Target, a DUF559 domain-containing protein from Robertkochia: MRSNFNRKYQTEYRRKLRNEATLYERTLWSKLRGRQLEGRKFRRQAGIGKYIADFYCPSEKMIVELEGPYHYTDQVNERDKERELYFKKLGIKVLRIPNPHSAEALRNVLNEISSQFRPE

Starting design, a 71-residue minibinder: MGMTKEEAELDIIFTFLDVLQSPNAKKVIDGYDKVKKIYDKYFPDGSASDLVKETLEMFKEYKEEYEKLNQ

Backbone model:
């Protein structure tokens, strides 16, 4: 049965799933902002050419992006390939990280990001 | 040893995220009660970050809507 109430519920559920993705992003941002990760400045929702990146560190020329379930489909991968080639031509590294589901996973994400910083 | 305020913030956030992944009545009710207790214990002076305050409010609204739609 496909009632108006059932459709409203699924629309609201999808809106809350989008809010969920935002919570993962805001949680990582709370640990990147203010040069908290080894003194590097990150920008949130950074415009780079025609694209917008979740997080960008200019001094490292590094993009960090969180991936939810939809980022693992073949359809998303094809569009992501064009975007990745664009950033590669600019010398920008793209680090794709699965959404952290715990404080330990978040710590591991932060360690992975810093491990990719260029040596001095 | 007890939780730091940072650990409490993350526990609130990840408890709600876990509920959102796979909701059922027990998880929604118990999850909200858990995060409210943590919030009241660690942030009674309103010192929680905006992210944590908003997470608690989002969870409260989610619980109310979930109960309404799943009765």

The site spans a helical stretch of the target, including E20, L23, Y24, R26 and K31, and a patch around H101, S102 and A103. The binder meets it with helices 1 and 3, setting nonpolar side chains against the surface while its E6 and E54 form salt bridges with target K31 and R26. All structures and binding outcomes here are predictions, with no experiment behind them.

## Step 1: L10A/E54L/L69F

Binder L10 rests on target A103, E54 pairs with target R26, and L69 grazes target Y9. In terms of predicted binding, this set is a large step backward from the starting design. The pose shifts, A10 and F69 find no steady partner, and L54 only brushes target L23 and R26. Helix 1 gains contacts with target H101 and L106, but both salt bridges go, which may explain the loss.

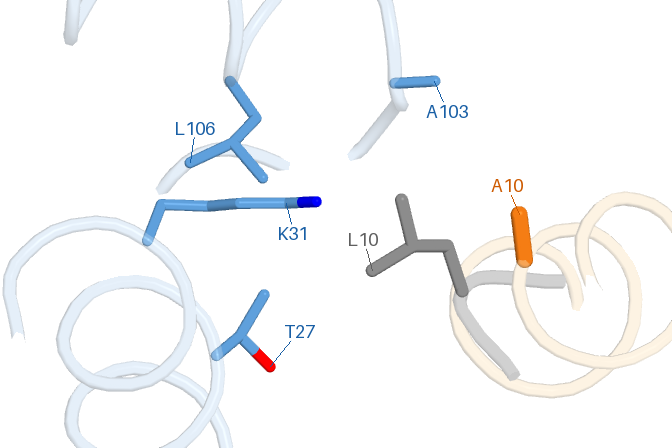
L10A near target T27, K31, A103 and L106, with the old side chain gray, the new one orange and the target blue. Here and below, any dashes link polar atoms that lie close in one sampled model; the text follows the consensus of the predictions, so the two can differ.

## Step 2: Y62P

Y62, in binder helix 3, lightly touches target K16. The computed verdict is sharply reduced binding. No reliable complex emerges, probably because proline disrupts the helix.

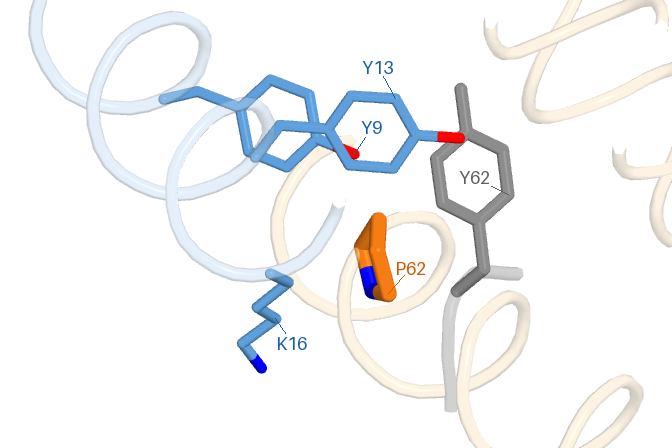
Y62P near target Y9, Y13 and K16.

## Step 3: F16T/E54D/E65D

Binder F16 lies against target L23, E54 pairs with target R26, and E65 skims target E12. Predicted affinity improves, making this the running best. D54 keeps the salt bridge and also packs against R26. T16 only grazes L23, which gains binder I13 as a partner and loses M58. D65 presses against the like-charged E12. Closer packing at R26 may help, but no mutation can be credited alone.

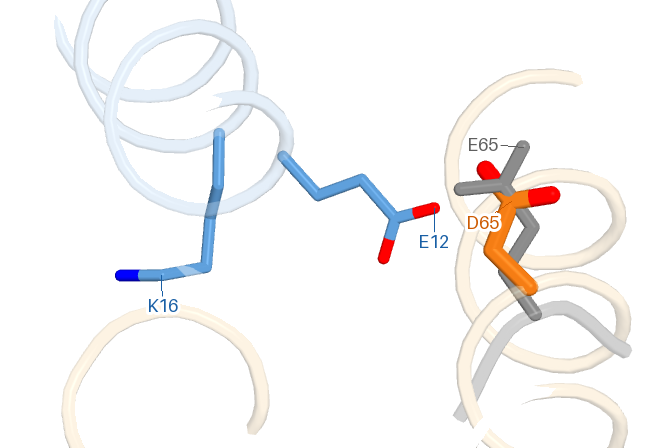
E65D near target E12 and K16.

## Step 4: L10F/T16W/Q21L

In helix 1, L10 now contacts target A103 and L106, T16 brushes target L23, and Q21 hydrogen-bonds to target H101. In the model, these mutations appear to compromise binding severely. The binder has no dependable placement, and the added aromatic bulk may crowd the interface.

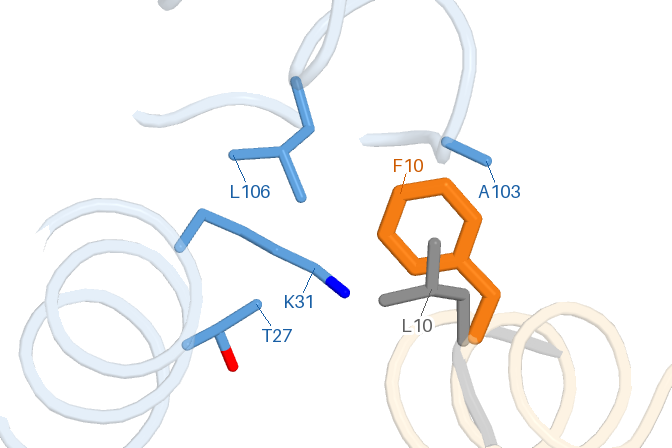
L10F laid onto the earlier pose, with target T27, K31, A103 and L106.

## Step 5: F14Q/Q21F/L69A

Binder F14 covers target H101, S102, A103 and L106, while Q21 bonds to H101 and L69 leans on target Y9. For predicted binding, this is a major setback. The pose becomes uncertain. Losing the broad nonpolar ring at 14 is a plausible cause, though it is not isolated here.

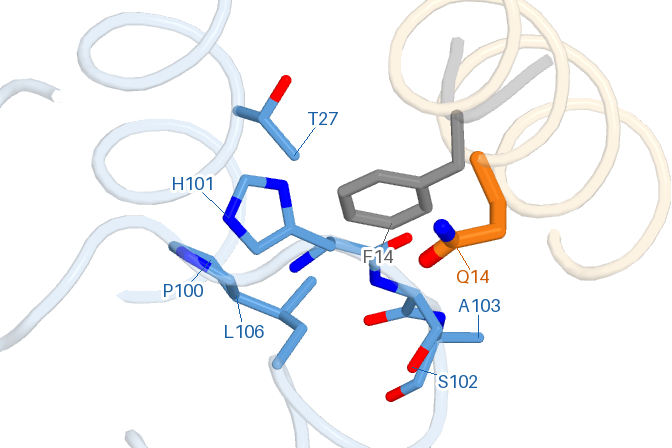
F14Q laid onto the earlier pose, with target T27, P100, H101, S102, A103 and L106.

## Step 6: L10I

Binder L10 sits against target A103 and L106. The modelled verdict on L10I is much weaker binding, with no trustworthy pose. Isoleucine is as large and nonpolar as leucine but branches nearer the backbone, so shape seems to matter here.

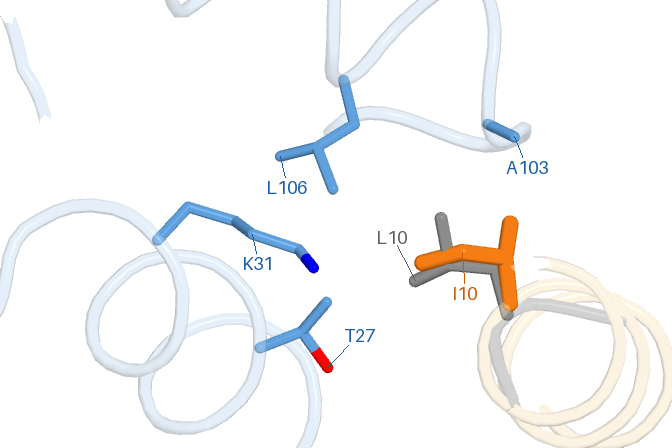
L10I laid onto the earlier pose, with target T27, K31, A103 and L106.

## Step 7: Q21I/D50K/L69A

Binder Q21 bonds to target H101, D50 grazes target R26, and L69 contacts target Y9. Predicted affinity hardly departs from the running best, which is retained. I21 merely brushes target E20, Y24 and H101, K50 brings positive charge near R26, and A69 has no steady contact. Both the H101 hydrogen bond and the Y9 contact look dispensable.

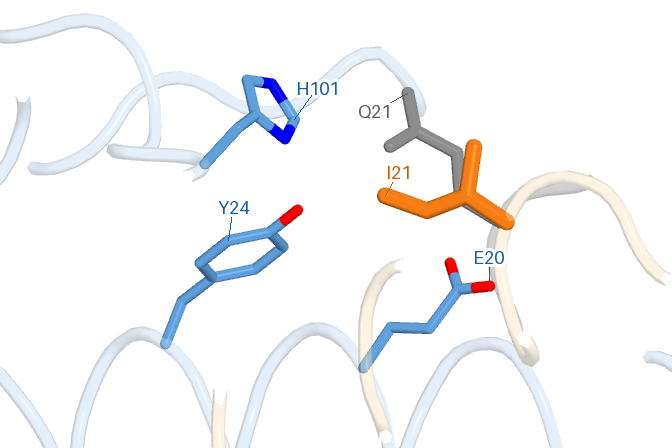
Q21I near target E20, Y24 and H101.

## Step 8: E9Y/L20D/D54Q

Binder E9 skims target K31, and D54 pairs with target R26. L20 packs against target K16 and E20, with a backbone hydrogen bond to K16. The calculation suggests that this set badly weakens binding. No credible pose remains. An aspartate beside target E20 and a neutral residue facing R26 could both contribute.

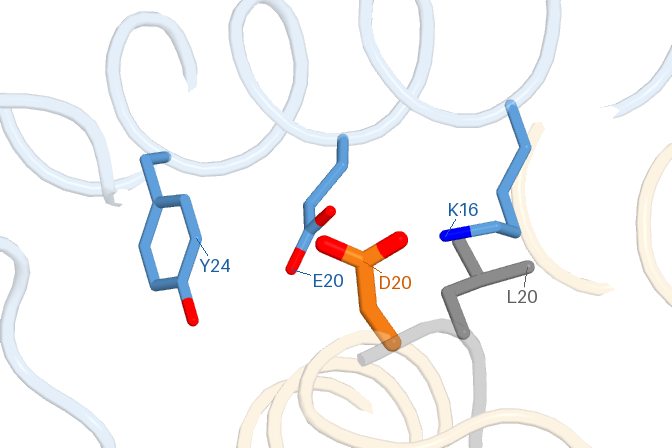
L20D laid onto the earlier pose, with target K16, E20 and Y24.

## Step 9: L17H/L51W/L69H

Binder L17 nestles among target E20, L23 and Y24, L51 lies on target R26, and L69 on target Y9. In predicted binding, the variant falls far behind the running best. It cannot be placed reliably. Histidine may be too polar at 17, or tryptophan too large at 51.

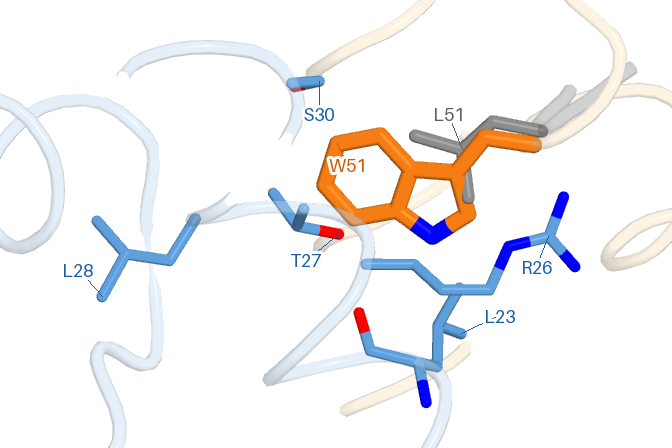
L51W laid onto the earlier pose, with target L23, R26, T27, L28 and S30.

## Step 10: L10Q/L20M/M58P

Binder L10 meets target A103 and L106, L20 meets target K16 and E20, and M58 meets target N19. The computed verdict is greatly reduced binding, without a convincing complex. A polar group at 10 and a proline within helix 3 are both likely liabilities.

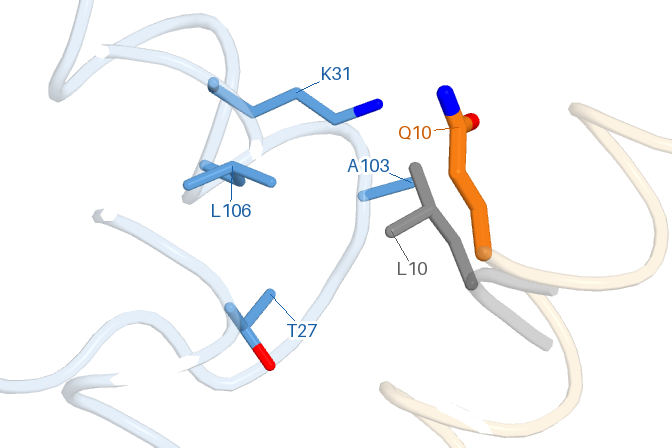
L10Q laid onto the earlier pose, with target T27, K31, A103 and L106.

## Step 11: F14H

Binder F14 spans target H101, S102, A103 and L106. Expected affinity declines steeply, and the pose is no longer well defined. Histidine keeps a flat ring, but its smaller, more polar surface probably covers this patch poorly.

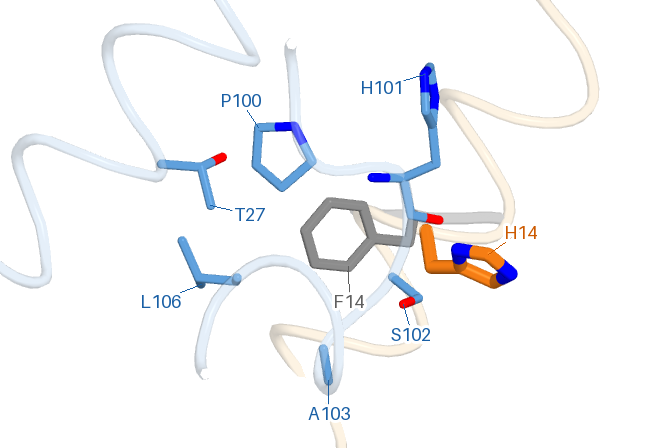
F14H laid onto the earlier pose, with target T27, P100, H101, S102, A103 and L106.

## Step 12: L69F

L69, near the binder's C-terminus, rests on target Y9. In the model, L69F appears roughly neutral and is not carried forward. F69 reaches target F5 as well as Y9, while binder L10 loses target L106. The changes may cancel, or this edge may contribute little.

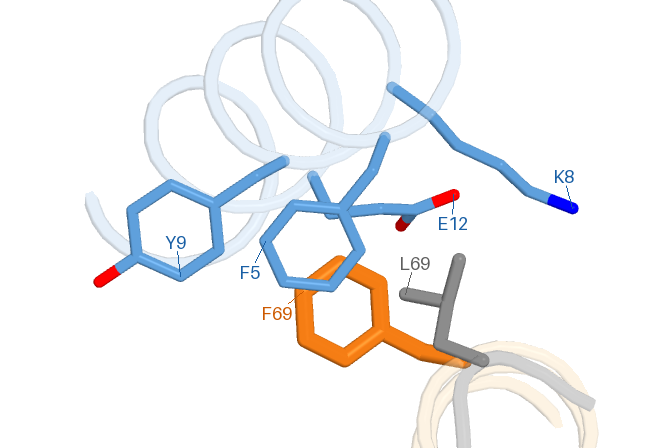
L69F near target F5, K8, Y9 and E12.

## Step 13: D65R

Binder D65 lies against target E12, acid beside acid. In terms of predicted binding, D65R is an improvement and becomes the running best. R65 forms a salt bridge with E12 and packs on it and target R15, while binder L69 leaves target Y9. Turning repulsion into attraction likely outweighs the nearby positive charge of R15.

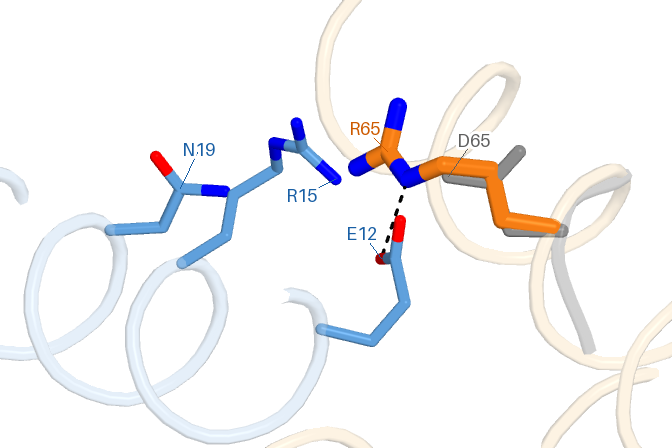
D65R near target E12, R15 and N19.

## Step 14: F14W/L51V/D54N

Binder F14 covers target H101 to A103 and L106, while L51 and D54 engage target R26. The predicted verdict is a heavy loss of binding. No reliable pose is found. Tryptophan may overfill its space, valine shortens the reach toward R26, and asparagine cannot form the salt bridge.

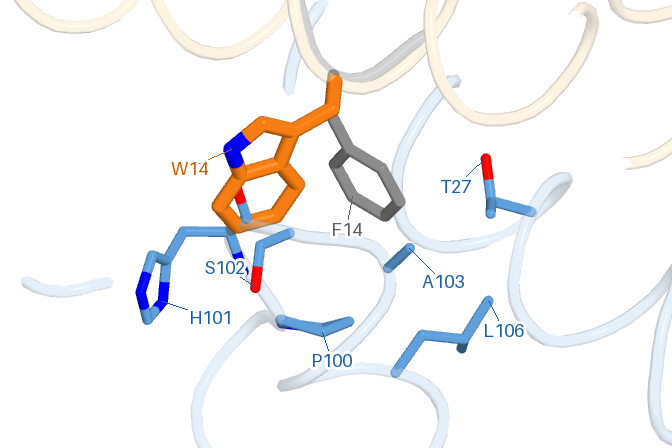
F14W laid onto the earlier pose, with target T27, P100, H101, S102, A103 and L106.

## Step 15: K36V/R65A/L69A

K36, in binder helix 2, has no steady target partner. R65 pairs with target E12 and touches R15, and L69 now also rests on E12. Modelled affinity drops far below the running best. V36 stays clear of the target, A65 grazes target Y9, and A69 contacts target F5 and Y9. Binder I13 and L20 lose their packing on target T27 and K16, respectively. The missing salt bridge is a likely contributor, since L69A is tolerated in step 7.

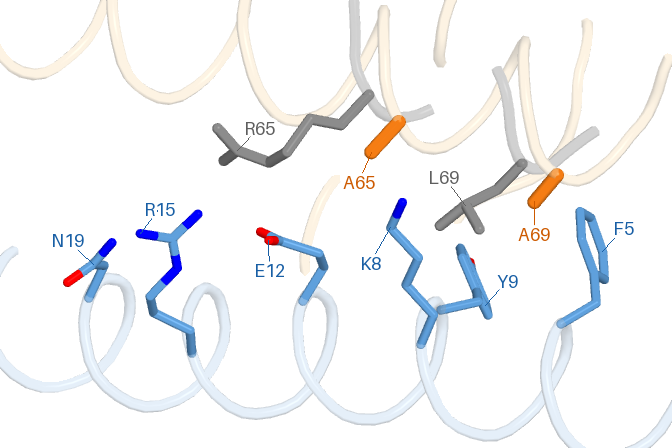
R65A/L69A near target F5, K8, Y9, E12, R15 and N19.

## Step 16: L20K

Binder L20 packs on target K16 and E20 and makes a backbone hydrogen bond to K16. By the prediction, L20K appears to damage binding substantially. K20 holds no steady contact, even with the acidic E20. Binder L17 loses target E20 and L69 loses target E12, although M58 regains target L23. This spot seems to want nonpolar packing along the target's side chains more than a charge partner.

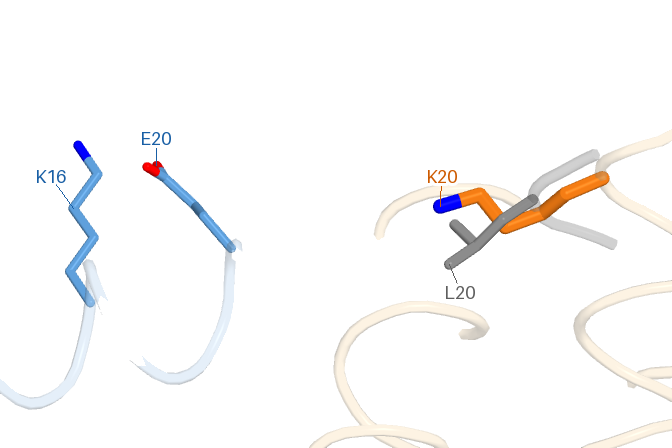
L20K near target K16 and E20.

## Step 17: I13H

Binder I13 sits on target L23 and T27. For predicted binding, I13H is a long step backward, leaving no dependable pose. A polar ring probably fits poorly where a compact aliphatic side chain meets L23.

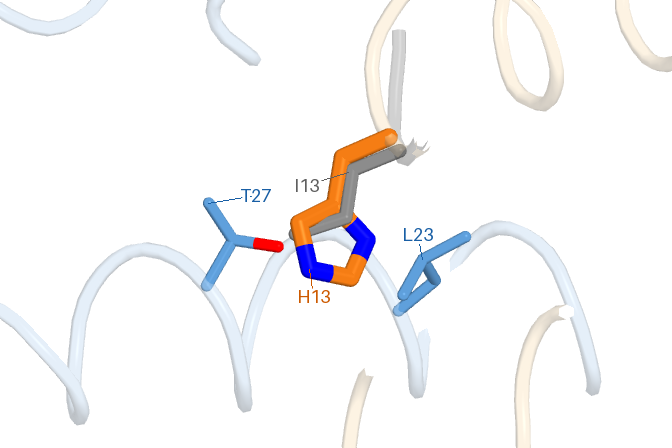
I13H laid onto the earlier pose, with target L23 and T27.

## The final design

The best design comes from step 13 and differs from the start by F16T/E54D/E65R: MGMTKEEAELDIIFTTLDVLQSPNAKKVIDGYDKVKKIYDKYFPDGSASDLVKDTLEMFKEYKERYEKLNQ

Its interface is modelled with confidence, and its predicted binding is far better than the starting design's.

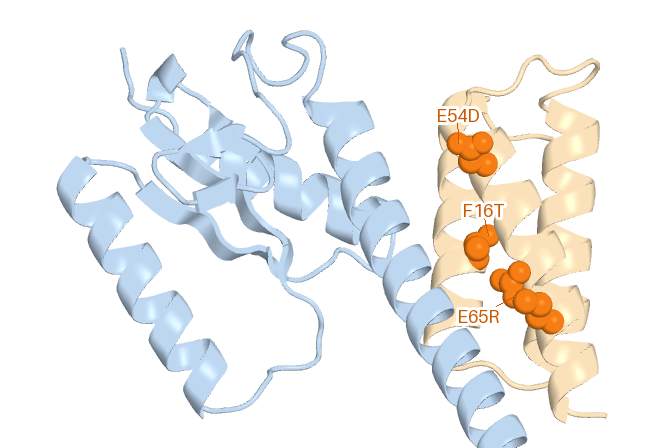
The final complex, with the target pale blue, the binder pale orange and the side chains that differ from the start as orange spheres.

## What the target wants

The predictions favor a closely fitted nonpolar face on binder helix 1. That means leucine at 10 against target A103 and L106, isoleucine at 13 on target L23 and T27, phenylalanine at 14 over the H101 to L106 patch, and leucine at 20 along target K16 and E20. Single mutations support each of these. Binder L17 and L51 also look worth keeping, though they are changed only in combinations.

Around this core, the models favor complementary charges: binder E6 for target K31, an acid at 54 for target R26, and arginine at 65 for target E12. Only the last is tested alone. Binder positions 21, 50 and 69 appear more forgiving, and 16 needs no aromatic ring. The predictions argue against polar or reshaped side chains in the core, neutral residues at 54, and proline in helix 3.